Biochemist: The target is ferrous iron transport protein A from Pseudomonadaceae: MHDLQAQRRYRIAGYRPGIGAAFRQRLFSMGLLPGAELQVRRVAPLGDPVQVDTRQCSLVLRRRDLAFLQLTPQD

The starting antibody Fv, numbered sequentially along each chain, is: VH: QVQLKQSGPGLVQPSQSLSITCTVSGFSLTDYAVHWVRQSPGKGLEWLGLIDGPTIEAYSPAFISRLSISEDNSKSQVFFKMNSLQADDTAIYFCARSLFINGINVFEYWGQGTSVTVSS VL: DIVMTQSQKFMSTTVGDRVSITCKASQNIGSAVAWYQQKPGQSPKLLIYSASTRHTGVPDRFTGSGSGTDFTLTISNMQSEDLADYFCQQTFNPPRQTFGGGTKLEIK

Folding the sequences together gives this model.
């Protein structure tokens, strides 16, 4: 699904259509919105949780939560 | 009647861990994020992190290496644990709830504060 | 980081006065400012959000104004219970929260 790699950078292109309005607002309130950039810092050994950095903070969340984001790798 | 009640130690030895429990009532942890803010004479108010239940945590970059925030929604409790305390971690620690569900992060409700002194 | 600066740490006032407390943001943040009151030994109390929206139960003698980088909390007809510390907060780039250093109102 999301093949997130440690130390890789991504830009958020949008939210996937299946996201509920309440959860979209939560991601927005965390700075996870279209146009924002994030860098994966860690993927835990079992694949969850994932630590990502934005310009504002460090986030710890699950891969299934990130799956609602349309991510474009930034090489 | 929204309330946040804090428990935890007031005196901590250097290099030890601080644990604070914030027990909430009048709202669901699945609806609102709970934030942690500390206040010290030298640095004033500092945002430390949040948990937005059940699965999202955010941390100030300065604290990610030694702070964890977790919750037990069935008990309406949020847990704050910070490791490796030093003298400049002496502060009053607050839990706080945002004003709106999934909205602007301003803090309408605050716990009473936990005064923490790190003695040498 | 967005830095919020309250240039006056202390302000002298008397009951009945009009007092204006300023806060300056290091970049344009539109109207994304909140104001808090804090009395000794107490938690902060929300007064104003979105620069000018008064929170429920806050007396109308408290008004917020400003946009962009310069923000003001004004207390008209100062009361003795209004002697406190006042802090601004930026709400422009969640989840990060940054606060001004505070302004303490004192009796002249």
């Amino acid at each position: 699904m999301h093949d997130l790699q440690a130390q890789r950078r991504y830009r958020i292109a949008g939210y996937r259509p299946g996201i509920g309005a309440a959860f979209r607002q939560r991601l927005f309130s965390m700075g996870l919105l279209p146009g924002a950039e994030l860098q994966v810092r860690r993927v835990a050994p079992l694949g969850d949780p994932v630590q990502v950095d934005t310009r504002q903070c460090s986030l710890v969340l699950r891969r299934r939560d990130l799956a609602f984001l349309q991510l474009t790798p930034q090489d | 009647q929204v309330q946040l009640k804090q428990s935890g130690p007031g005196l901590v030895q250097p290099s030890q861990s601080l644990s604070i429990t914030c027990t909430v009532s009048g709202f669901s942890l699945t609806d609102y994020a709970v934030h942690w803010v500390r206040q010290s004479p030298g640095k004033g108010l500092e945002w430390l992190g949040l948990i937005d239940g059940p699965t999202i945590e955010a941390y100030s970059p300065a604290f990610i290496s030694r702070l964890s925030i977790s919750e037990d929604n069935s008990k309406s409790q949020v847990f704050f644990k910070m490791n490796s305390l030093q003298a400049d971690d002496t502060a009053i620690y607050f839990c706080a709830r945002s004003l709106f569900i999934n909205g602007i992060n301003v803090f309408e409700y605050w716990g009473q504060g936990t005064s923490v002194t790190v003695s040498s | 980081d967005i830095v919020m600066t309250q240039s006056q740490k202390f302000m002298s006032t008397t009951v009945g006065d009009r007092v204006s407390i300023t806060c300056k943001a290091s970049q344009n943040i539109g109207s994304a400012v909140a104001w808090y009151q804090q009395k000794p030994g107490q938690s902060p109390k929300l007064l104003i959000y979105s620069a000018s929206t008064r929170h429920t139960g806050v007396p109308d003698r408290f008004t917020g104004s400003g946009s962009g980088t310069d923000f003001t909390l004004t207390i008209s007809n100062m009361q003795s219970e209004d002697l406190a510390d006042y802090f601004c907060q930026q709400t422009f780039n969640p989840p990060r929260q940054t606060f001004g250093g505070g302004t303490k109102l004192e009796i002249k």

How does it sit?

Structural biologist: VH CDR-H2 pairs backbone to backbone with the target's strand at Ser58 and Val60. It also meets the target helix bearing Arg26, Ser29 and Met30, as does CDR-H3, while VL CDR-L3 reaches target Ser29, Met30, Gln56 and Cys57. These structures are computed, and every binding outcome is a prediction from them, not a measurement.

Biochemist: True or false: arginine in place of VH Asp31, with leucine in place of VH Thr55, weakens binding.

Structural biologist: True, as predicted. Asp31 only grazes target Arg26, while Thr55 lies against target Arg62 and hydrogen-bonds to Asp65. Leucine cannot make that bond, and arginine might repel Arg26, but the variant's placement is uncertain.

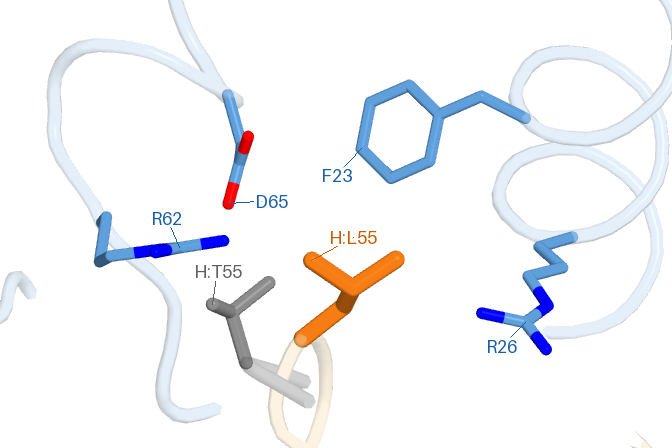
Leucine in place of VH Thr55 near target Arg62 and Asp65, with the old side chain gray, the new orange and target residues blue. Here and below, any dashes link polar atoms that lie close in one sampled model; the discussion ignores those that don't recur across predictions.

Biochemist: A colleague expects poorer binding with serine in place of VH Gly53 and aspartate in place of VH Glu57. Do you agree?

Structural biologist: Yes, it is predicted to be far poorer, with no dependable model. Gly53's backbone bonds to target Arg26, and Glu57 pairs with and rests on target Val60. Serine may crowd the turn, or shorter aspartate may cover valine poorly.

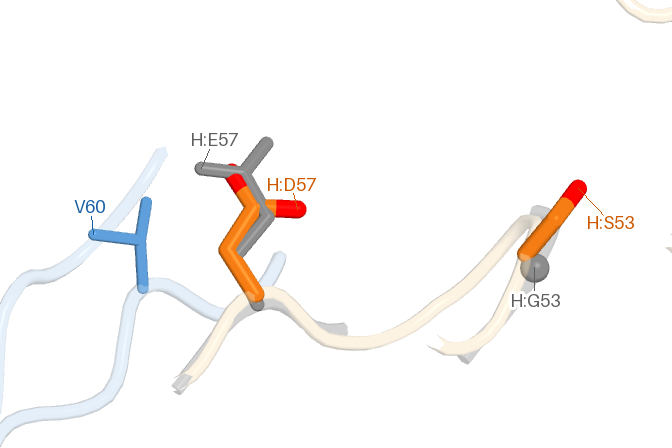
Serine at VH 53 and aspartate at VH 57, with target Val60.

Biochemist: Are asparagine in place of VH Leu50 and histidine in place of VH Thr55 tolerated?

Structural biologist: No, predicted affinity drops. Leu50 gives target Met30 a hydrophobic partner, a role polar asparagine probably fills badly. Histidine also alters the contact with target Arg62 and Asp65, and the fit is unresolved.

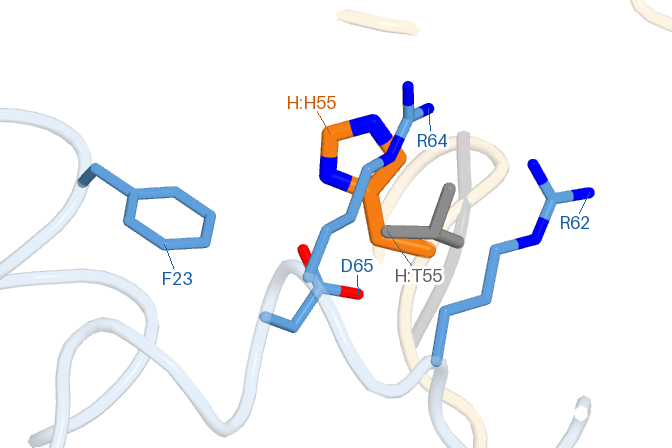
Histidine at VH 55 near target Arg62 and Asp65.

Biochemist: How would threonine in place of VH Ala58 and serine in place of VH Asn102 fare?

Structural biologist: Likely far worse, and the model cannot settle on an arrangement. Asn102 in CDR-H3 hydrogen-bonds to target Ala22, Gln25 and Arg26, a network serine may be too short to keep. Ala58 skims the target strand, where threonine could be cramped.

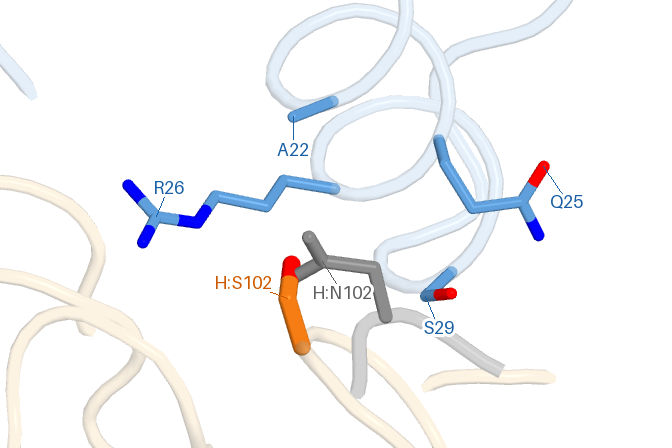
Serine at VH 102, overlaid on the earlier pose, with target Ala22, Gln25 and Arg26.

Biochemist: True or false: valine in place of VH Asp31, with glycine in place of VL Pro94, loosens binding.

Structural biologist: True, in the prediction. Valine's backbone gains a bond to target Arg26, but glycine merely brushes target Ser29, where proline was seated. VL Asn93 also loses its bond to target Gln56, perhaps because the loop is floppier.

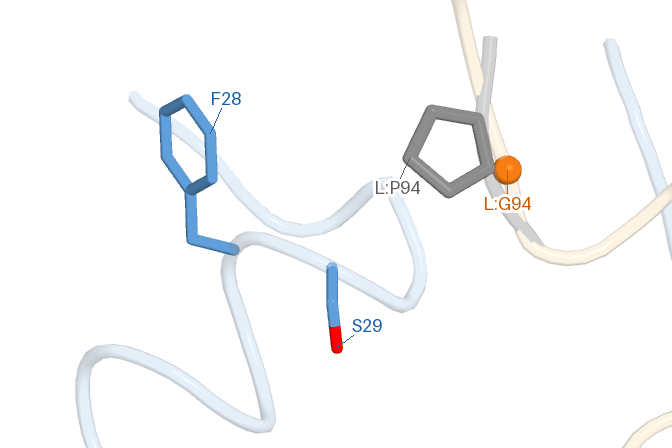
Glycine at VL 94 beside target Phe28 and Ser29.

Biochemist: Take serine in place of VH Asp52, tyrosine in place of VH Thr55, tryptophan in place of VH Tyr59 and arginine in place of VL Asn93. Is my colleague right to expect weaker binding?

Structural biologist: Yes, much weaker by prediction. Serine cannot keep Asp52's salt bridge to target Arg26. The others add bulk near target Arg62, Val60 and Gln56, and without a reliable structure I cannot divide the blame.

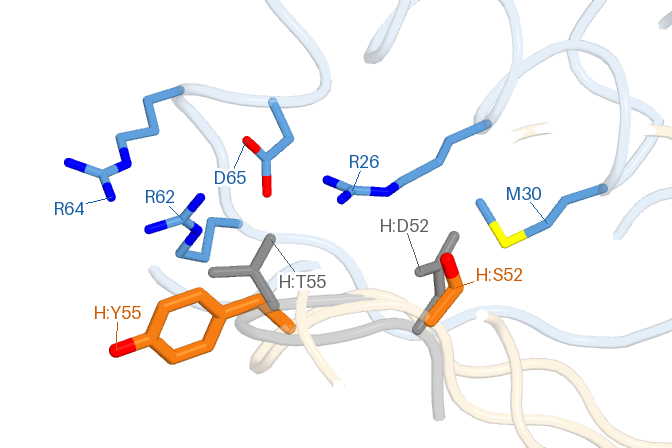
Serine at VH 52 and tyrosine at VH 55, with target Arg26, Met30 and Arg62.

Biochemist: Are alanine in place of VH Gly103 and threonine in place of VL Pro94 tolerated?

Structural biologist: Yes, with predicted affinity about unchanged, so the starting design remains the running best. Alanine now rests against target Ser29. Threonine keeps proline's contact there and bonds to Ser29's backbone, though losses around target Gln25 and Arg26 may offset this.

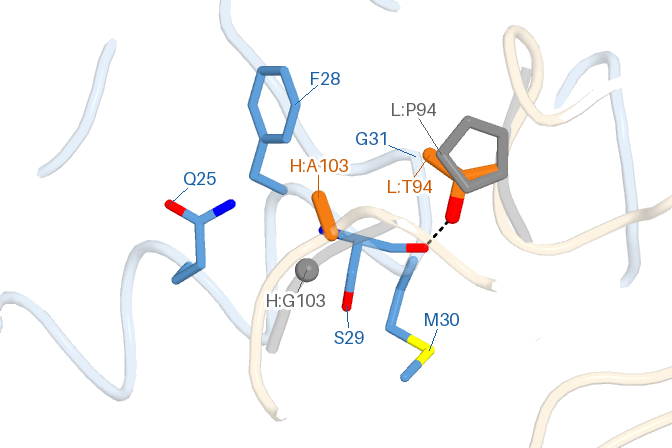
Alanine at VH 103 and threonine at VL 94 around target Ser29.

Biochemist: What if the binder carried aspartate in place of VH Asn102 and proline in place of VL Arg96?

Structural biologist: Likely far worse, with no trustworthy placement. Aspartate lacks the amide donor that suits the backbone of target Ala22. Proline has no donor to replace Arg96's bond to the backbone of target Gln56. Either could matter.

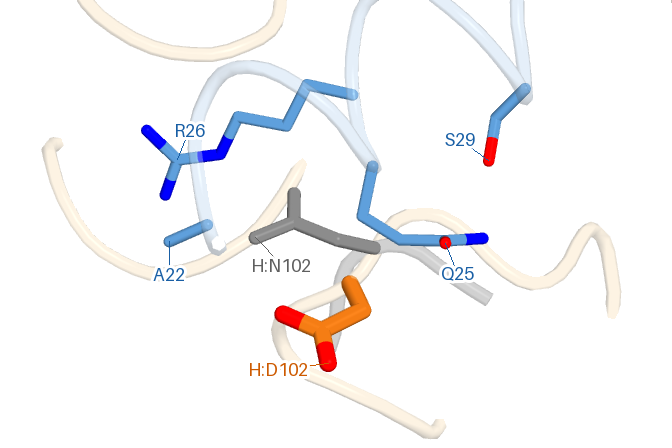
Aspartate at VH 102 near target Ala22, Gln25 and Arg26.

Biochemist: True or false: histidine in place of VH Tyr32, with methionine in place of VH Glu57, binds less tightly.

Structural biologist: False; predicted binding is tighter, and this becomes the running best. Position 32 has no lasting contact either way. Methionine preserves the pairing with target Val60 and plausibly suits its nonpolar surface better. VH Phe100 gains contact with target Gln25, while VH Thr55's bond to target Asp65 proves dispensable.

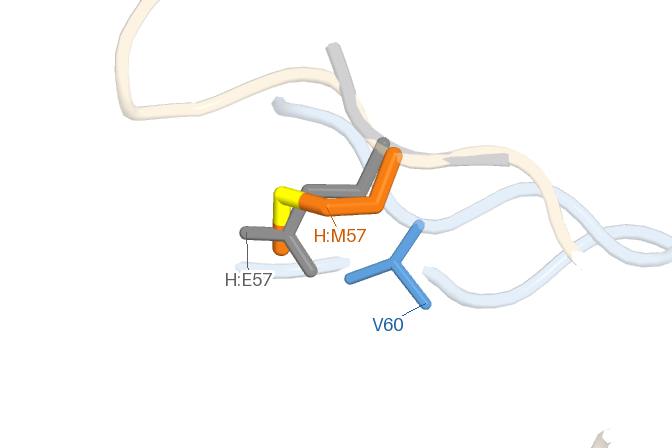
Methionine at VH 57 beside target Val60.

Biochemist: My colleague suspects that phenylalanine in place of VH Tyr59 and tyrosine in place of VH Phe100 bind more poorly. Your view?

Structural biologist: No, computed binding is comparable, and neither is kept. Position 59 retains its backbone bond to target Ser58 but leaves Val60. Position 100 holds target Ser29 while releasing Gln25 and Phe28, apparently at little cost.

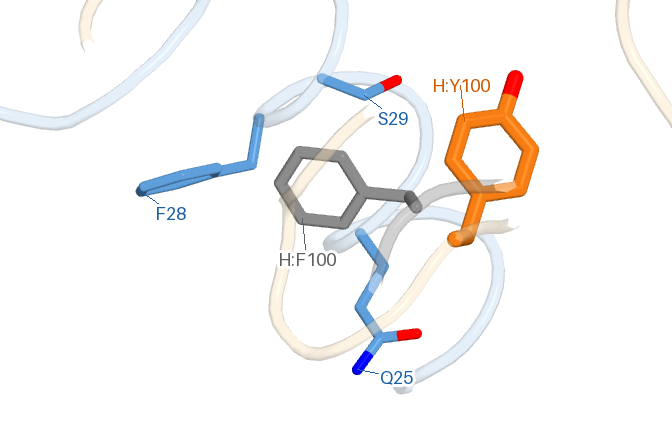
Tyrosine at VH 100 with target Gln25, Phe28 and Ser29.

Biochemist: Can it tolerate threonine in place of both VH Ile56 and VH Ala58, proline in place of VL Asn93 and isoleucine in place of VL Pro94?

Structural biologist: No, predicted affinity falls steeply and the geometry is uncertain. Ile56 covers target Phe23, Met30 and Leu61, a greasy patch that threonine probably suits less. The other mutations may disturb contacts with target Leu59, Gln56 and Ser29.

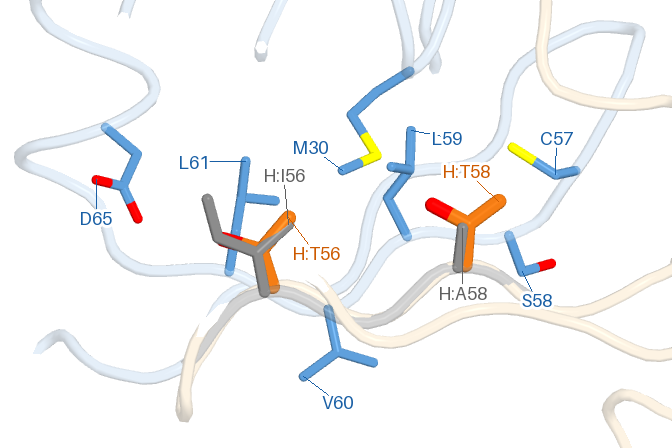
Threonines at VH 56 and 58, overlaid on the earlier pose, with target Met30, Leu59 and Leu61.

Biochemist: How would threonine in place of VH Asn105 and aspartate in place of VH Glu108 compare?

Structural biologist: Likely better, and both enter the running best. The contacts don't explain it. Asn105 hardly reaches target Ser29, neither new CDR-H3 residue steadily touches the target, and VL Asn93 loses its bond to target Gln56.

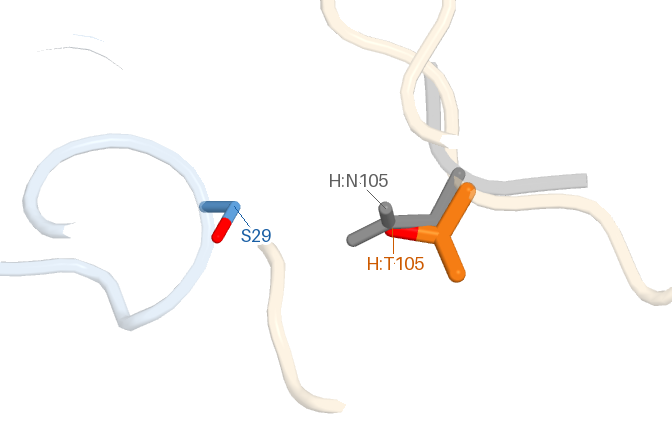
Threonine at VH 105 with target Ser29.

Biochemist: True or false: binding weakens with isoleucine in place of VH Leu99, asparagine back in place of VH Thr105, threonine in place of VL Asn93 and tyrosine in place of VL Gln97.

Structural biologist: False; it is predicted to strengthen, giving a new running best. Asn105 now hydrogen-bonds to target Ser29, and Thr93 keeps contact with target Gln56. VL Pro94 gains target Phe28, and VH Ala58 gains target Cys57. Ile99 and Tyr97 make no stable contact, so they may help indirectly, if at all.

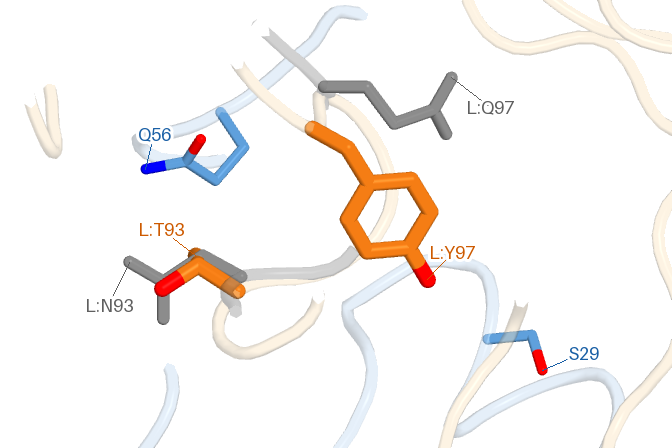
Threonine at VL 93 and tyrosine at VL 97, with target Ser29 and Gln56.

Biochemist: Consider arginine in place of VH Ile104, with VH Asp108 reverted to glutamate, VL Thr93 to asparagine and VL Tyr97 to glutamine. Poorer, as my colleague thinks?

Structural biologist: Yes, the prediction is poorer. Asn93 regains its bond to target Gln56, but those recent contacts with target Ser29, Phe28 and Cys57 disappear. The other mutated positions stay clear of the target, suggesting an effect through loop shape.

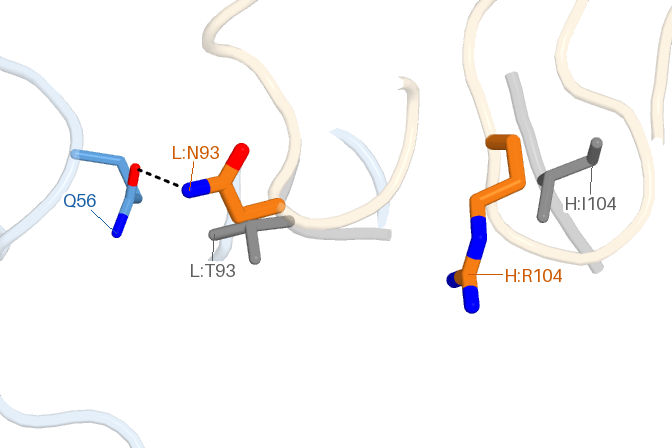
Asparagine at VL 93 and arginine at VH 104, with target Gln56.

Biochemist: Are leucine in place of VH Ile56 and isoleucine in place of VH Tyr59 tolerated?

Structural biologist: No, modelled affinity declines. Leucine keeps target Met30 and trades Asp65 for Leu61, while position 59 still bonds to target Ser58. VH Asp52 and Ala58 lose contact with target Met30 and Leu59, respectively, so shape may matter as well as hydrophobicity.

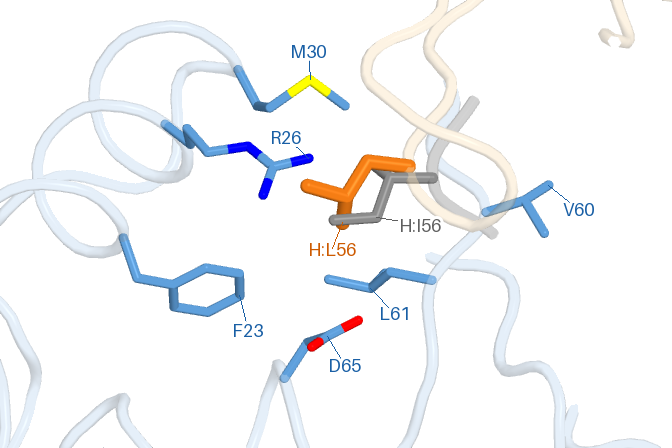
Leucine at VH 56 with target Met30, Leu61 and Asp65.

Biochemist: And were VH to carry glutamate in place of Asp52, tryptophan in place of Thr55, arginine in place of Tyr59 and histidine in place of Asn105?

Structural biologist: Likely far worse. Glutamate keeps the salt bridge to target Arg26 but loses the backbone bond. Histidine touches target Ser29 without hydrogen-bonding. Tryptophan still meets target Arg62, and arginine still pairs with target Ser58, so retaining contacts seems insufficient.

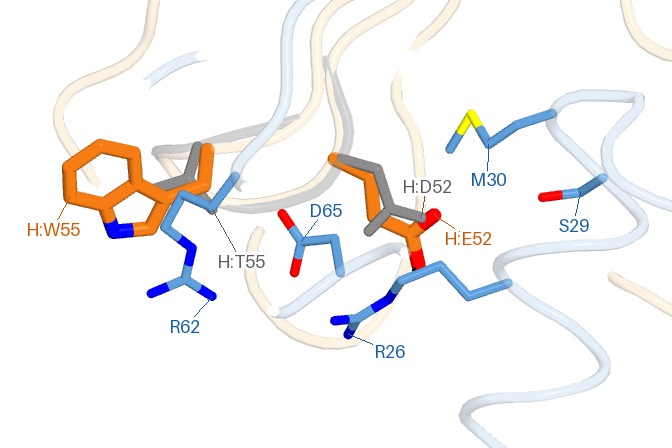
Glutamate at VH 52 and tryptophan at VH 55, with target Arg26, Met30 and Arg62.

Biochemist: Which design is best overall?

Structural biologist: The one with VH His32, Met57, Ile99 and Asp108, plus VL Thr93 and Tyr97. It is confidently modelled and predicted to bind far better than the start: VH: QVQLKQSGPGLVQPSQSLSITCTVSGFSLTDHAVHWVRQSPGKGLEWLGLIDGPTIMAYSPAFISRLSISEDNSKSQVFFKMNSLQADDTAIYFCARSIFINGINVFDYWGQGTSVTVSS VL: DIVMTQSQKFMSTTVGDRVSITCKASQNIGSAVAWYQQKPGQSPKLLIYSASTRHTGVPDRFTGSGSGTDFTLTISNMQSEDLADYFCQQTFTPPRYTFGGGTKLEIK

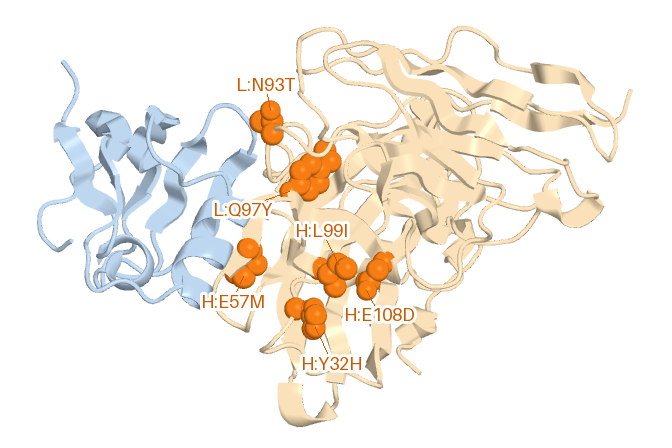
The final complex, with the target pale blue, the binder pale orange and side chains that differ from the start as orange spheres.

Biochemist: What does this target want?

Structural biologist: The predictions favor backbone pairing from VH 57 and 59 to target Val60 and Ser58, with methionine at VH 57. They favor VH Asp52 opposite target Arg26, and hydrophobic VH Leu50, VH Ile56 and VL Pro95 around target Met30. VH Asn105 and VL Pro94 meet target Ser29, while VL Thr93 and Arg96 hold target Gln56.

They disfavor designs with bulk at VH 55, threonine at VH 58, glycine at VL 94, or replacements for VH Asp52, Ile56 or Asn102. Every mutation comes with others, so these preferences remain inferences.